Side-chain swaps in an antibody Fv directed at a bacterial DUF2188 domain-containing protein

Target sequence: MAKKTSSSKGNTRHVVPHSDGWANKKGGAERASSVYSTKREAEAAAREQSKREGSELVVHGQNGQIQRKDSHGNDPRNIKG

Starting antibody: VH: QVQLVQSGAEVKKPGSSVKVSCKASGGSLSYQAVSWVRQAPGQGLEWMGWIIPIFGVTNYAQKFQGRVIITADESSNTAYMELNSLKSEDTAVYYCAKPAPPKSRSYRLEEIGGFAIWGQGTMVTVSS VL: DIVLTQTPLSLPVSLGDQASISCRSSQSLVNDYGDTLLHWYLQKPGQSPKLLIYKVSNRFSGVPDRFSGSGSGTDFTLKISRVEAEDLGVYFCSQDTGGPPFTFGAGTKLELK

Predicted starting complex, target first:
Amino acid sequence: MAKKTSSSKGNTRHVVPHSDGWANKKGGAERASSVYSTKREAEAAAREQSKREGSELVVHGQNGQIQRKDSHGNDPRNIKG
Amino acid sequence: QVQLVQSGAEVKKPGSSVKVSCKASGGSLSYQAVSWVRQAPGQGLEWMGWIIPIFGVTNYAQKFQGRVIITADESSNTAYMELNSLKSEDTAVYYCAKPAPPKSRSYRLEEIGGFAIWGQGTMVTVSS
Amino acid sequence: DIVLTQTPLSLPVSLGDQASISCRSSQSLVNDYGDTLLHWYLQKPGQSPKLLIYKVSNRFSGVPDRFSGSGSGTDFTLKISRVEAEDLGVYFCSQDTGGPPFTFGAGTKLELK
């Protein structure tokens, strides 16, 4: 069962800095799905959720910059070249 | 290539506010952080804050906390920096800057660090 | 705040000289991903800064190979093997390690003797 929102960033799930620590956020969402005090916890939650969604995981550093992305094998470039 | 084009020079009186725009072309601002950096005449570079445009998440240098507001409008692909309660020492060129798009690999991404893309700068002069 | 101390602040050269600029950090610049977030920029007169070197030693796209970066611990160096006229300007090191603020060195002006 695919639950897709037509949000702006091509079905992404993000780990971003938050005033209370780190947020697990759907791309384009106003509210965080969950917030954790540590990046490790937020990333674990976001990774689990992105796998279920088929979304791309995007992990930001404390400096706001992207550290890594993980499409879980769903990257169109991996399917066709 | 992504380009950042800023609004034009401004002359302001002390106590007023300025809002500088930074419009991206050739790519979306989306989820890479955009920073604002200023340079007073003959001086070095001073980072003010960043925004992740898609989320509106911001972080400010303590020096500017309470005076700076950084926003983004995803529909117009534009970031903004507003500086309030202007003083003569706020006279500077204001830049927006962002990193290059990350390199892509299978399940990994290597971030190119630093600010690869800079706006042309906006001179803000604060004088009585 | 992480302080970046550049030396020298002014570096007079002749064209064709080798130039070396030092940047020393008050603390480690290694982030939680294991990268060292020390970068170098050149600002030519009247222009925005331009990225030269990212993460200590990686030349950004289009930067000539006469530019090289190195360093370990808290000591970093930018070298130019043969200075050309287009290399004149002010060089800044910067860091964006961890939380704010991001900081810059005071700059090194590379200028003709």

The site is built mainly from the target's strands, including His14, Val16, Lys25, His60 and the stretch from Gly64 to Lys69. Target loops add Lys9, Gly27, Gly28 and Asn63, and a helix contributes Lys39. Residues are numbered sequentially along each chain, not by an antibody convention. All structures and binding changes described here are computed, not measured. Each candidate is made from the running best and compared with it, beginning with the starting antibody.

1. The first candidate is heavy-chain Phe55Tyr + light-chain Gly98Arg. Phe55, in CDR-H2, rests against the target's His14, Val16, Lys25 and Gly27, while Gly98, in CDR-L3, grazes its Gln62 and Asn63. The result is a large predicted loss. No reliable pose emerges, so the new contacts are unknown. An added hydroxyl or a bulky arginine could crowd the interface, but neither swap can be singled out. Both are dropped.

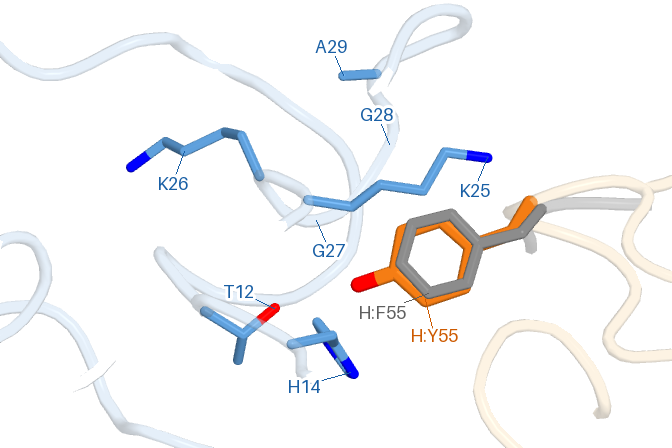
Heavy-chain Phe55Tyr is laid onto the earlier pose, with the old side chain in gray, the new one in orange, and target residues including His14, Lys25 and Gly27 in blue. These views use one predicted model apiece and draw its polar contacts as dashes; some don't hold up in repeat predictions, and the text doesn't count them.

2. Next comes heavy-chain Trp50Gln + Ile54Val + Pro99Asp. In CDR-H2, Trp50 covers the target's Pro17, Asn63 and Gly64 and hydrogen-bonds to the Asn63 backbone, while Ile54 touches the target's Lys9 and Gly28. Pro99, in CDR-H3, lies against target Gln65. Predicted binding is greatly reduced, and the antibody cannot be placed with confidence. Losing the broad indole or the rigid proline may be responsible, although the swaps are not separated here. The starting antibody stays.

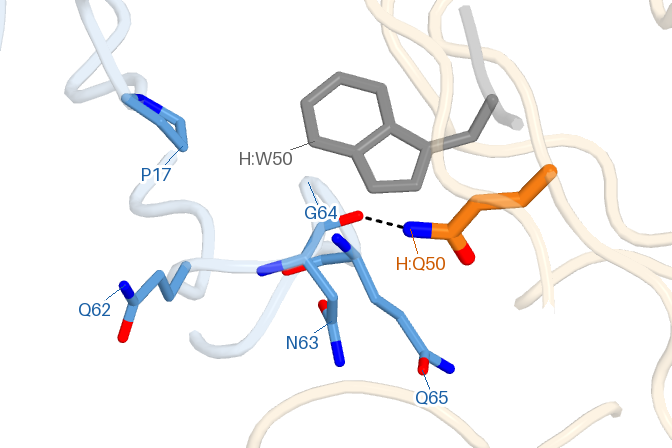
Heavy-chain Trp50Gln is shown near the target's Pro17, Asn63 and Gly64.

3. Light-chain Tyr33Asn replaces a CDR-L1 ring that leans on the target's Gln67 and Arg68. Predicted binding is essentially unchanged. Asparagine still touches Gln67 and forms a hydrogen bond to Arg68, while heavy-chain Tyr31 loses contact with target Lys9. The new polar bond may compensate for the lost ring surface. The swap is not adopted at this step.

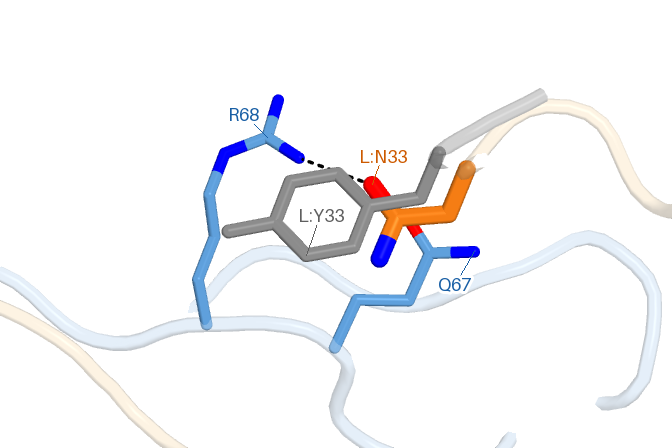
Light-chain Tyr33Asn is shown beside the target's Gln67 and Arg68.

4. This candidate combines heavy-chain Leu109Tyr with light-chain Asp32Ser + Gly98Gln. Leu109, in CDR-H3, contacts the target's Arg68 and Lys69. Asp32, in CDR-L1, forms a salt bridge to target Lys39 and a hydrogen bond to target Gln67, and Gly98 skims target Gln62 and Asn63. The combination is expected to reduce affinity. Tyr109 keeps only Lys69, Ser32 makes no lasting contact, and Gln98 merely brushes Gln62 and Gln67. The missing salt bridge is a plausible cause, though it is not isolated. None of the swaps is kept.

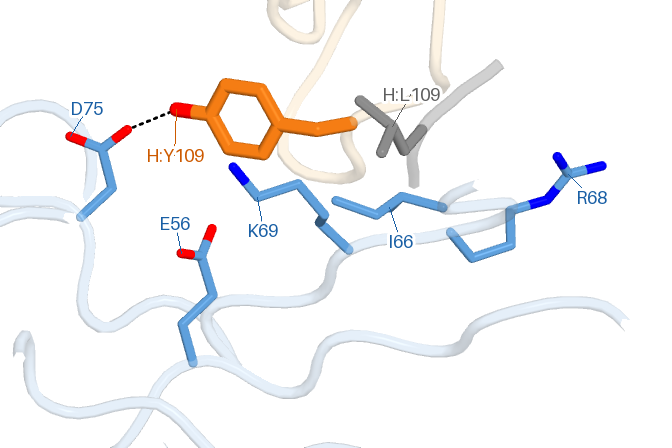
Heavy-chain Leu109Tyr is shown with the target's Ile66, Arg68 and Lys69.

5. Heavy-chain Ser106Gly removes a CDR-H3 side chain that only grazes the target's Ser71, Asp75 and Asn78. The swap is predicted to be tolerated, with no clear gain. Glycine has no stable target contact, and heavy-chain Tyr31 and Leu109 lose touch with target Lys9 and Arg68, respectively. The serine apparently contributes little. The running best remains the same.

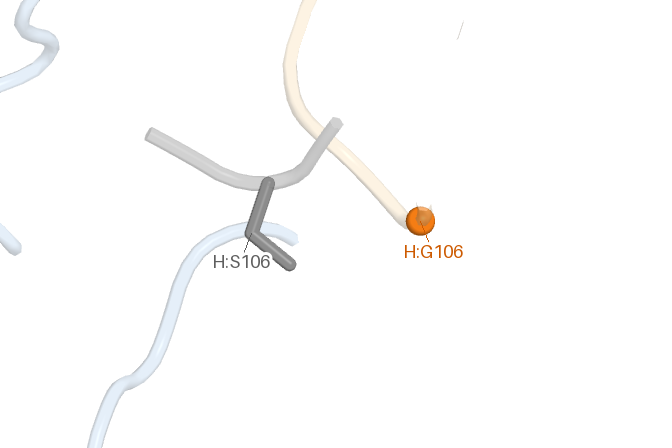
Heavy-chain Ser106Gly is shown with the old antibody laid onto the new pose and no target residue close enough to draw.

6. Heavy-chain Glu111Tyr + light-chain Tyr33Asn changes CDR-H3, where Glu111 touches target Ile66, and CDR-L1, where Tyr33 meets target Gln67 and Arg68. Predicted binding is improved. Tyr111 spans both Ile66 and Gln67, and Asn33 again touches Gln67 and hydrogen-bonds to Arg68, although heavy-chain Leu109 loses Arg68. Since Tyr33Asn alone is neutral, Glu111Tyr probably supplies the gain: an aromatic ring should suit the nonpolar isoleucine better than a carboxylate does. Both swaps enter the running best.

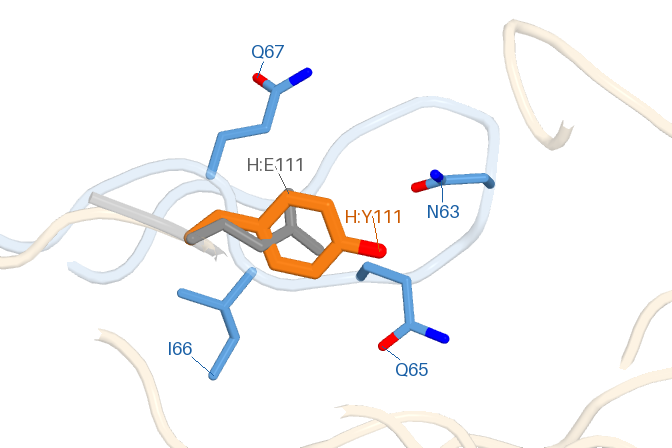
Heavy-chain Glu111Tyr is shown beside the target's Gln65, Ile66 and Gln67.

7. Heavy-chain Ile54Val, now on its own, shortens the side chain that meets the target's Lys9 and Gly28. The predicted effect is positive. Valine only brushes Gly28, so its contacts do not explain the gain. The result does suggest that this swap was not the main problem in candidate 2. Val54 is carried forward.

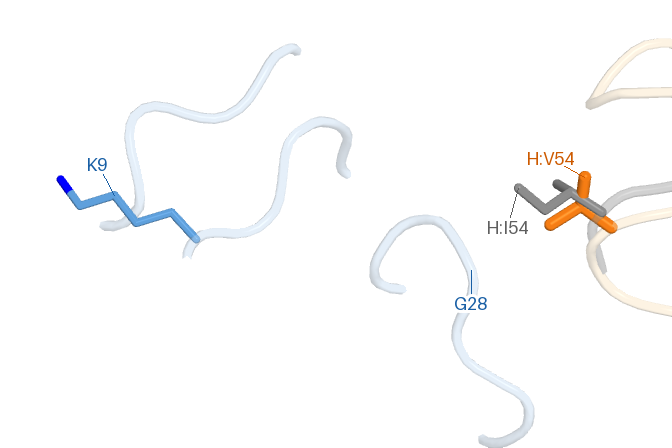
Heavy-chain Ile54Val is shown near the target's Lys9 and Gly28.

8. Heavy-chain Ser28Thr + Tyr31Asp is joined by light-chain Thr97Val. Neither Ser28 nor Thr97 holds a steady target contact. Tyr31, in CDR-H1, now lies against the target's His14 and Gly27 and hydrogen-bonds to its Gly28 backbone. The set is predicted to be highly damaging. Asp31 touches His14 and target Ile66 but gives up both glycines, while Thr28 and Val97 remain unengaged. Position 31 is the natural suspect, and the candidate is discarded.

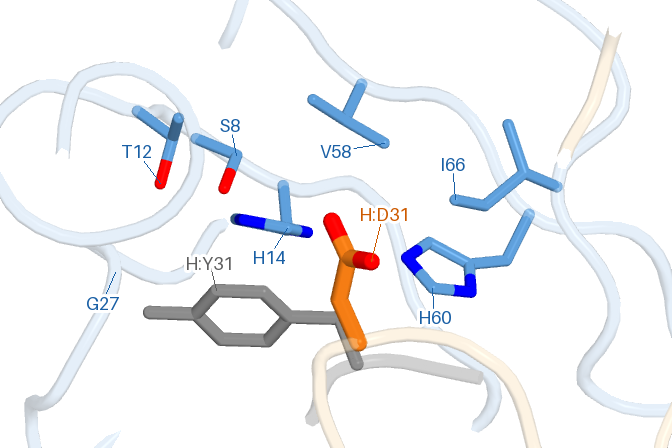
Heavy-chain Tyr31Asp is shown with the target's His14, Gly27 and Ile66.

9. Heavy-chain Tyr31Asp alone replaces the same ring, which contacts the target's His14, Gly27 and Gly28. A large predicted loss follows. Aspartate retains only His14, so this swap suffices to account for the previous result. In this setting it probably sacrifices packing and a hydrogen bond without finding a partner for its charge. Tyr31 stays.

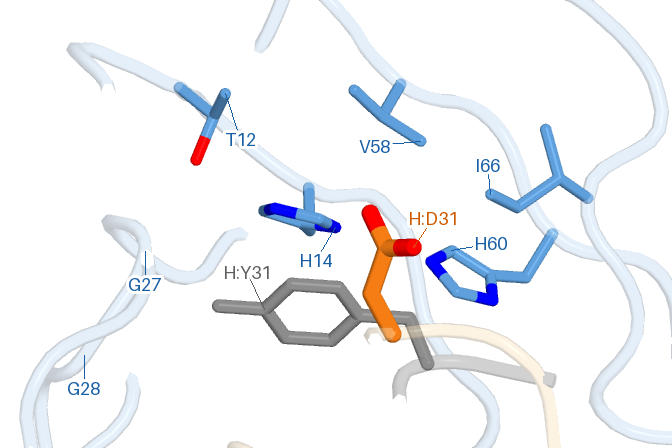
Heavy-chain Tyr31Asp is shown near the target's His14, Gly27 and Gly28.

10. The next candidate is heavy-chain Ala33Gly + Phe55Ile. Ala33, in CDR-H1, sits against target Gly64 and hydrogen-bonds through its backbone to target Gln65. Phe55 covers the target's His14, Val16, Lys25 and Gly27. Predicted binding is reduced. The pose shifts, and Gly33 scarcely reaches Gly64. Ile55 keeps His14 and Val16 and makes a backbone hydrogen bond to Lys25. Heavy-chain Tyr31 trades Gly27 and Gly28 for target Thr12, heavy-chain Ile52 loses Val16, and light-chain Asp96 gains packing against target Asn63. Either swap could have disturbed the fit, and neither is retained.

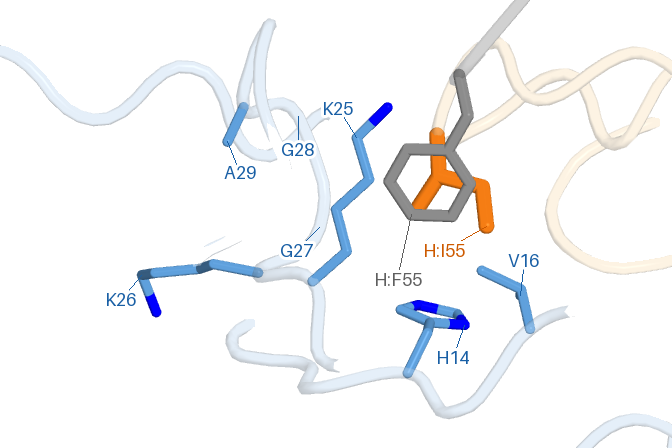
Heavy-chain Phe55Ile is shown with the target's His14, Val16 and Lys25.

11. Heavy-chain Ala33Asp + Tyr107Leu alters the alanine beside target Gly64 and Gln65, together with a CDR-H3 ring that rests on target Arg77. The predicted effect is strongly negative. Asp33 lies against Gly64 and Gln65 without the earlier hydrogen bond, and Leu107 has no steady contact. Heavy-chain Tyr31 picks up target Lys9, while Ile52 loses target Val16. Burying a charge at position 33 may be costly, but so may losing the tyrosine's contact with arginine. The running best stands.

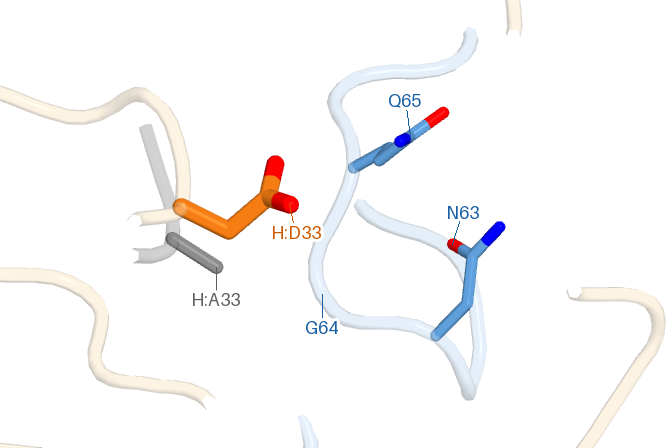
Heavy-chain Ala33Asp is shown beside the target's Asn63, Gly64 and Gln65.

12. This candidate carries heavy-chain Tyr31Asp + Phe55Leu + Ser106Gly. Tyr31 engages the target's His14, Gly27 and Gly28, Phe55 its His14, Val16, Lys25 and Gly27, and Ser106 now grazes its Arg77. Together the swaps are expected to enhance affinity. Asp31 touches target Ile66 and forms a salt bridge with target Lys69. Leu55 packs against His14, Val16 and Lys25 and adds a backbone hydrogen bond to Lys25, while Gly106 stays unengaged. Heavy-chain Ile52 loses Val16, but Val54 gains contact with Gly27 and a backbone-to-backbone hydrogen bond with Gly28.

Unlike in candidates 8 and 9, the aspartate has a charged partner, and CDR-H2 takes over the glycine contacts that tyrosine leaves behind. The smaller leucine may permit this arrangement, although no swap can claim sole credit. All three enter the running best.

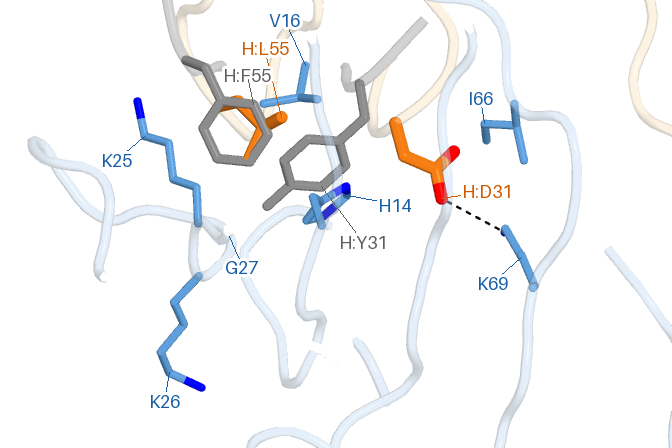
Heavy-chain Phe55Leu and Tyr31Asp are shown with the target's His14, Val16, Lys25, Ile66 and Lys69.

13. Heavy-chain Val54Ile restores the original residue where valine now touches target Gly27 and bonds to target Gly28. Predicted binding is about the same. Isoleucine keeps both interactions. The hydrogen bond uses only backbone atoms, which may be why side-chain size matters less here than in candidate 7. Valine is retained.

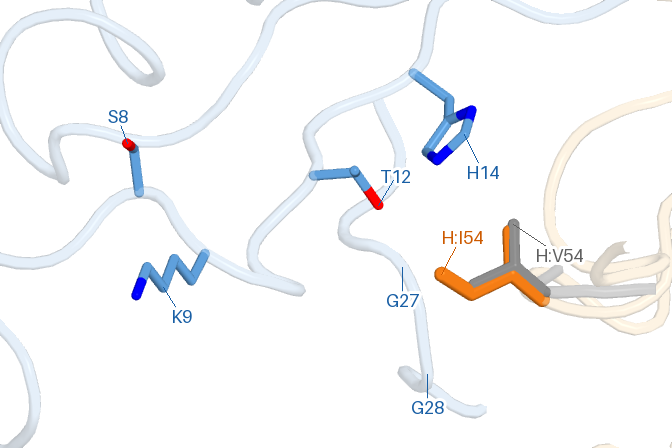
Heavy-chain Val54Ile is shown near the target's Lys9, Gly27 and Gly28.

14. Heavy-chain Val54Ile + light-chain Phe102Tyr changes the valine at target Gly27 and Gly28 and a CDR-L3 ring lying against target Asn63. The pair is predicted to be neutral. Ile54 preserves the valine's contacts, and Tyr102 keeps the packing while adding a hydrogen bond to the Asn63 backbone. That bond may only repay the cost of taking the hydroxyl out of water. Neither swap is adopted.

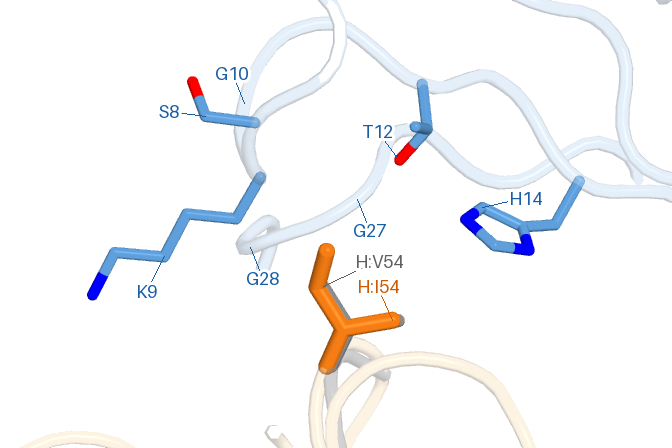
Heavy-chain Val54Ile is shown with the target's His14, Gly27 and Gly28.

15. Heavy-chain Gly106Arg puts a long, charged side chain at a position with no stable target contact. Predicted binding is essentially unchanged. Arginine finds no lasting partner either, consistent with a position peripheral to the interface. Glycine remains.

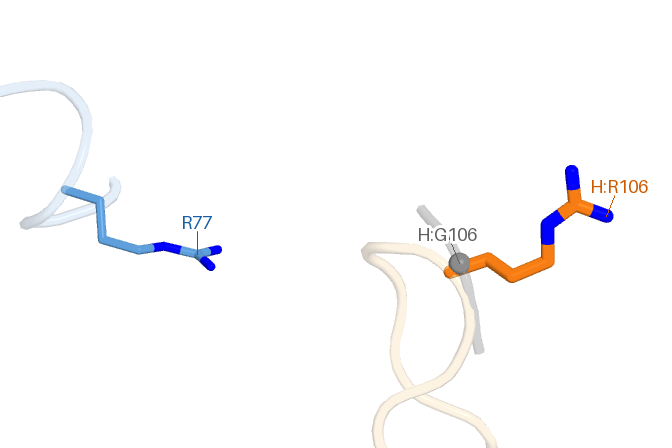
Heavy-chain Gly106Arg is shown with the target's Arg77.

The best design overall is candidate 12, which carries heavy-chain Tyr31Asp + Ile54Val + Phe55Leu + Ser106Gly + Glu111Tyr and light-chain Tyr33Asn. Its interface is modelled with confidence, and its predicted binding is greatly improved over the start.

Final antibody: VH: QVQLVQSGAEVKKPGSSVKVSCKASGGSLSDQAVSWVRQAPGQGLEWMGWIIPVLGVTNYAQKFQGRVIITADESSNTAYMELNSLKSEDTAVYYCAKPAPPKSRGYRLEYIGGFAIWGQGTMVTVSS VL: DIVLTQTPLSLPVSLGDQASISCRSSQSLVNDNGDTLLHWYLQKPGQSPKLLIYKVSNRFSGVPDRFSGSGSGTDFTLKISRVEAEDLGVYFCSQDTGGPPFTFGAGTKLELK

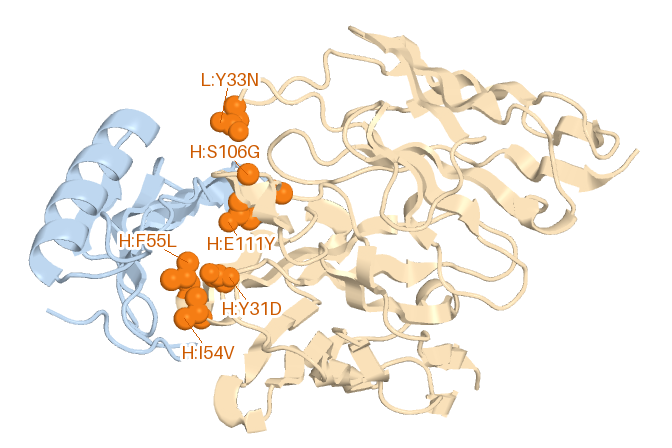
The whole final complex is shown with the target in pale blue, the antibody in pale orange, and side chains that differ from the start as orange spheres.

For this target, the predictions favor close coverage of the segment from Asn63 to Gln67. Heavy-chain Trp50, Ala33, Ile52 and Pro99 supply nonpolar surface there, and an aromatic residue at heavy-chain 111 is preferred to glutamate over target Ile66. Light-chain Asp96 hydrogen-bonds to target Asn63, beside either phenylalanine or tyrosine at light-chain 102. Around the target's His14, Val16 and Lys25, the favored arrangement has leucine at heavy-chain 55, with valine or isoleucine at 54 and backbone hydrogen bonds to target Lys25 and Gly28.

Acidic side chains are favored where they reach a lysine: light-chain Asp32 with target Lys39, and heavy-chain Asp31 with target Lys69. The latter is predicted to help only as part of the combination with Leu55 and Gly106, and to be very damaging without them. Light-chain 33 accepts tyrosine or asparagine, and heavy-chain 106 tolerates serine, glycine or arginine. The predictions also caution against replacing heavy-chain Trp50, Pro99 or Ala33, removing light-chain Asp32, or enlarging light-chain Gly98, although that evidence comes entirely from combined swaps.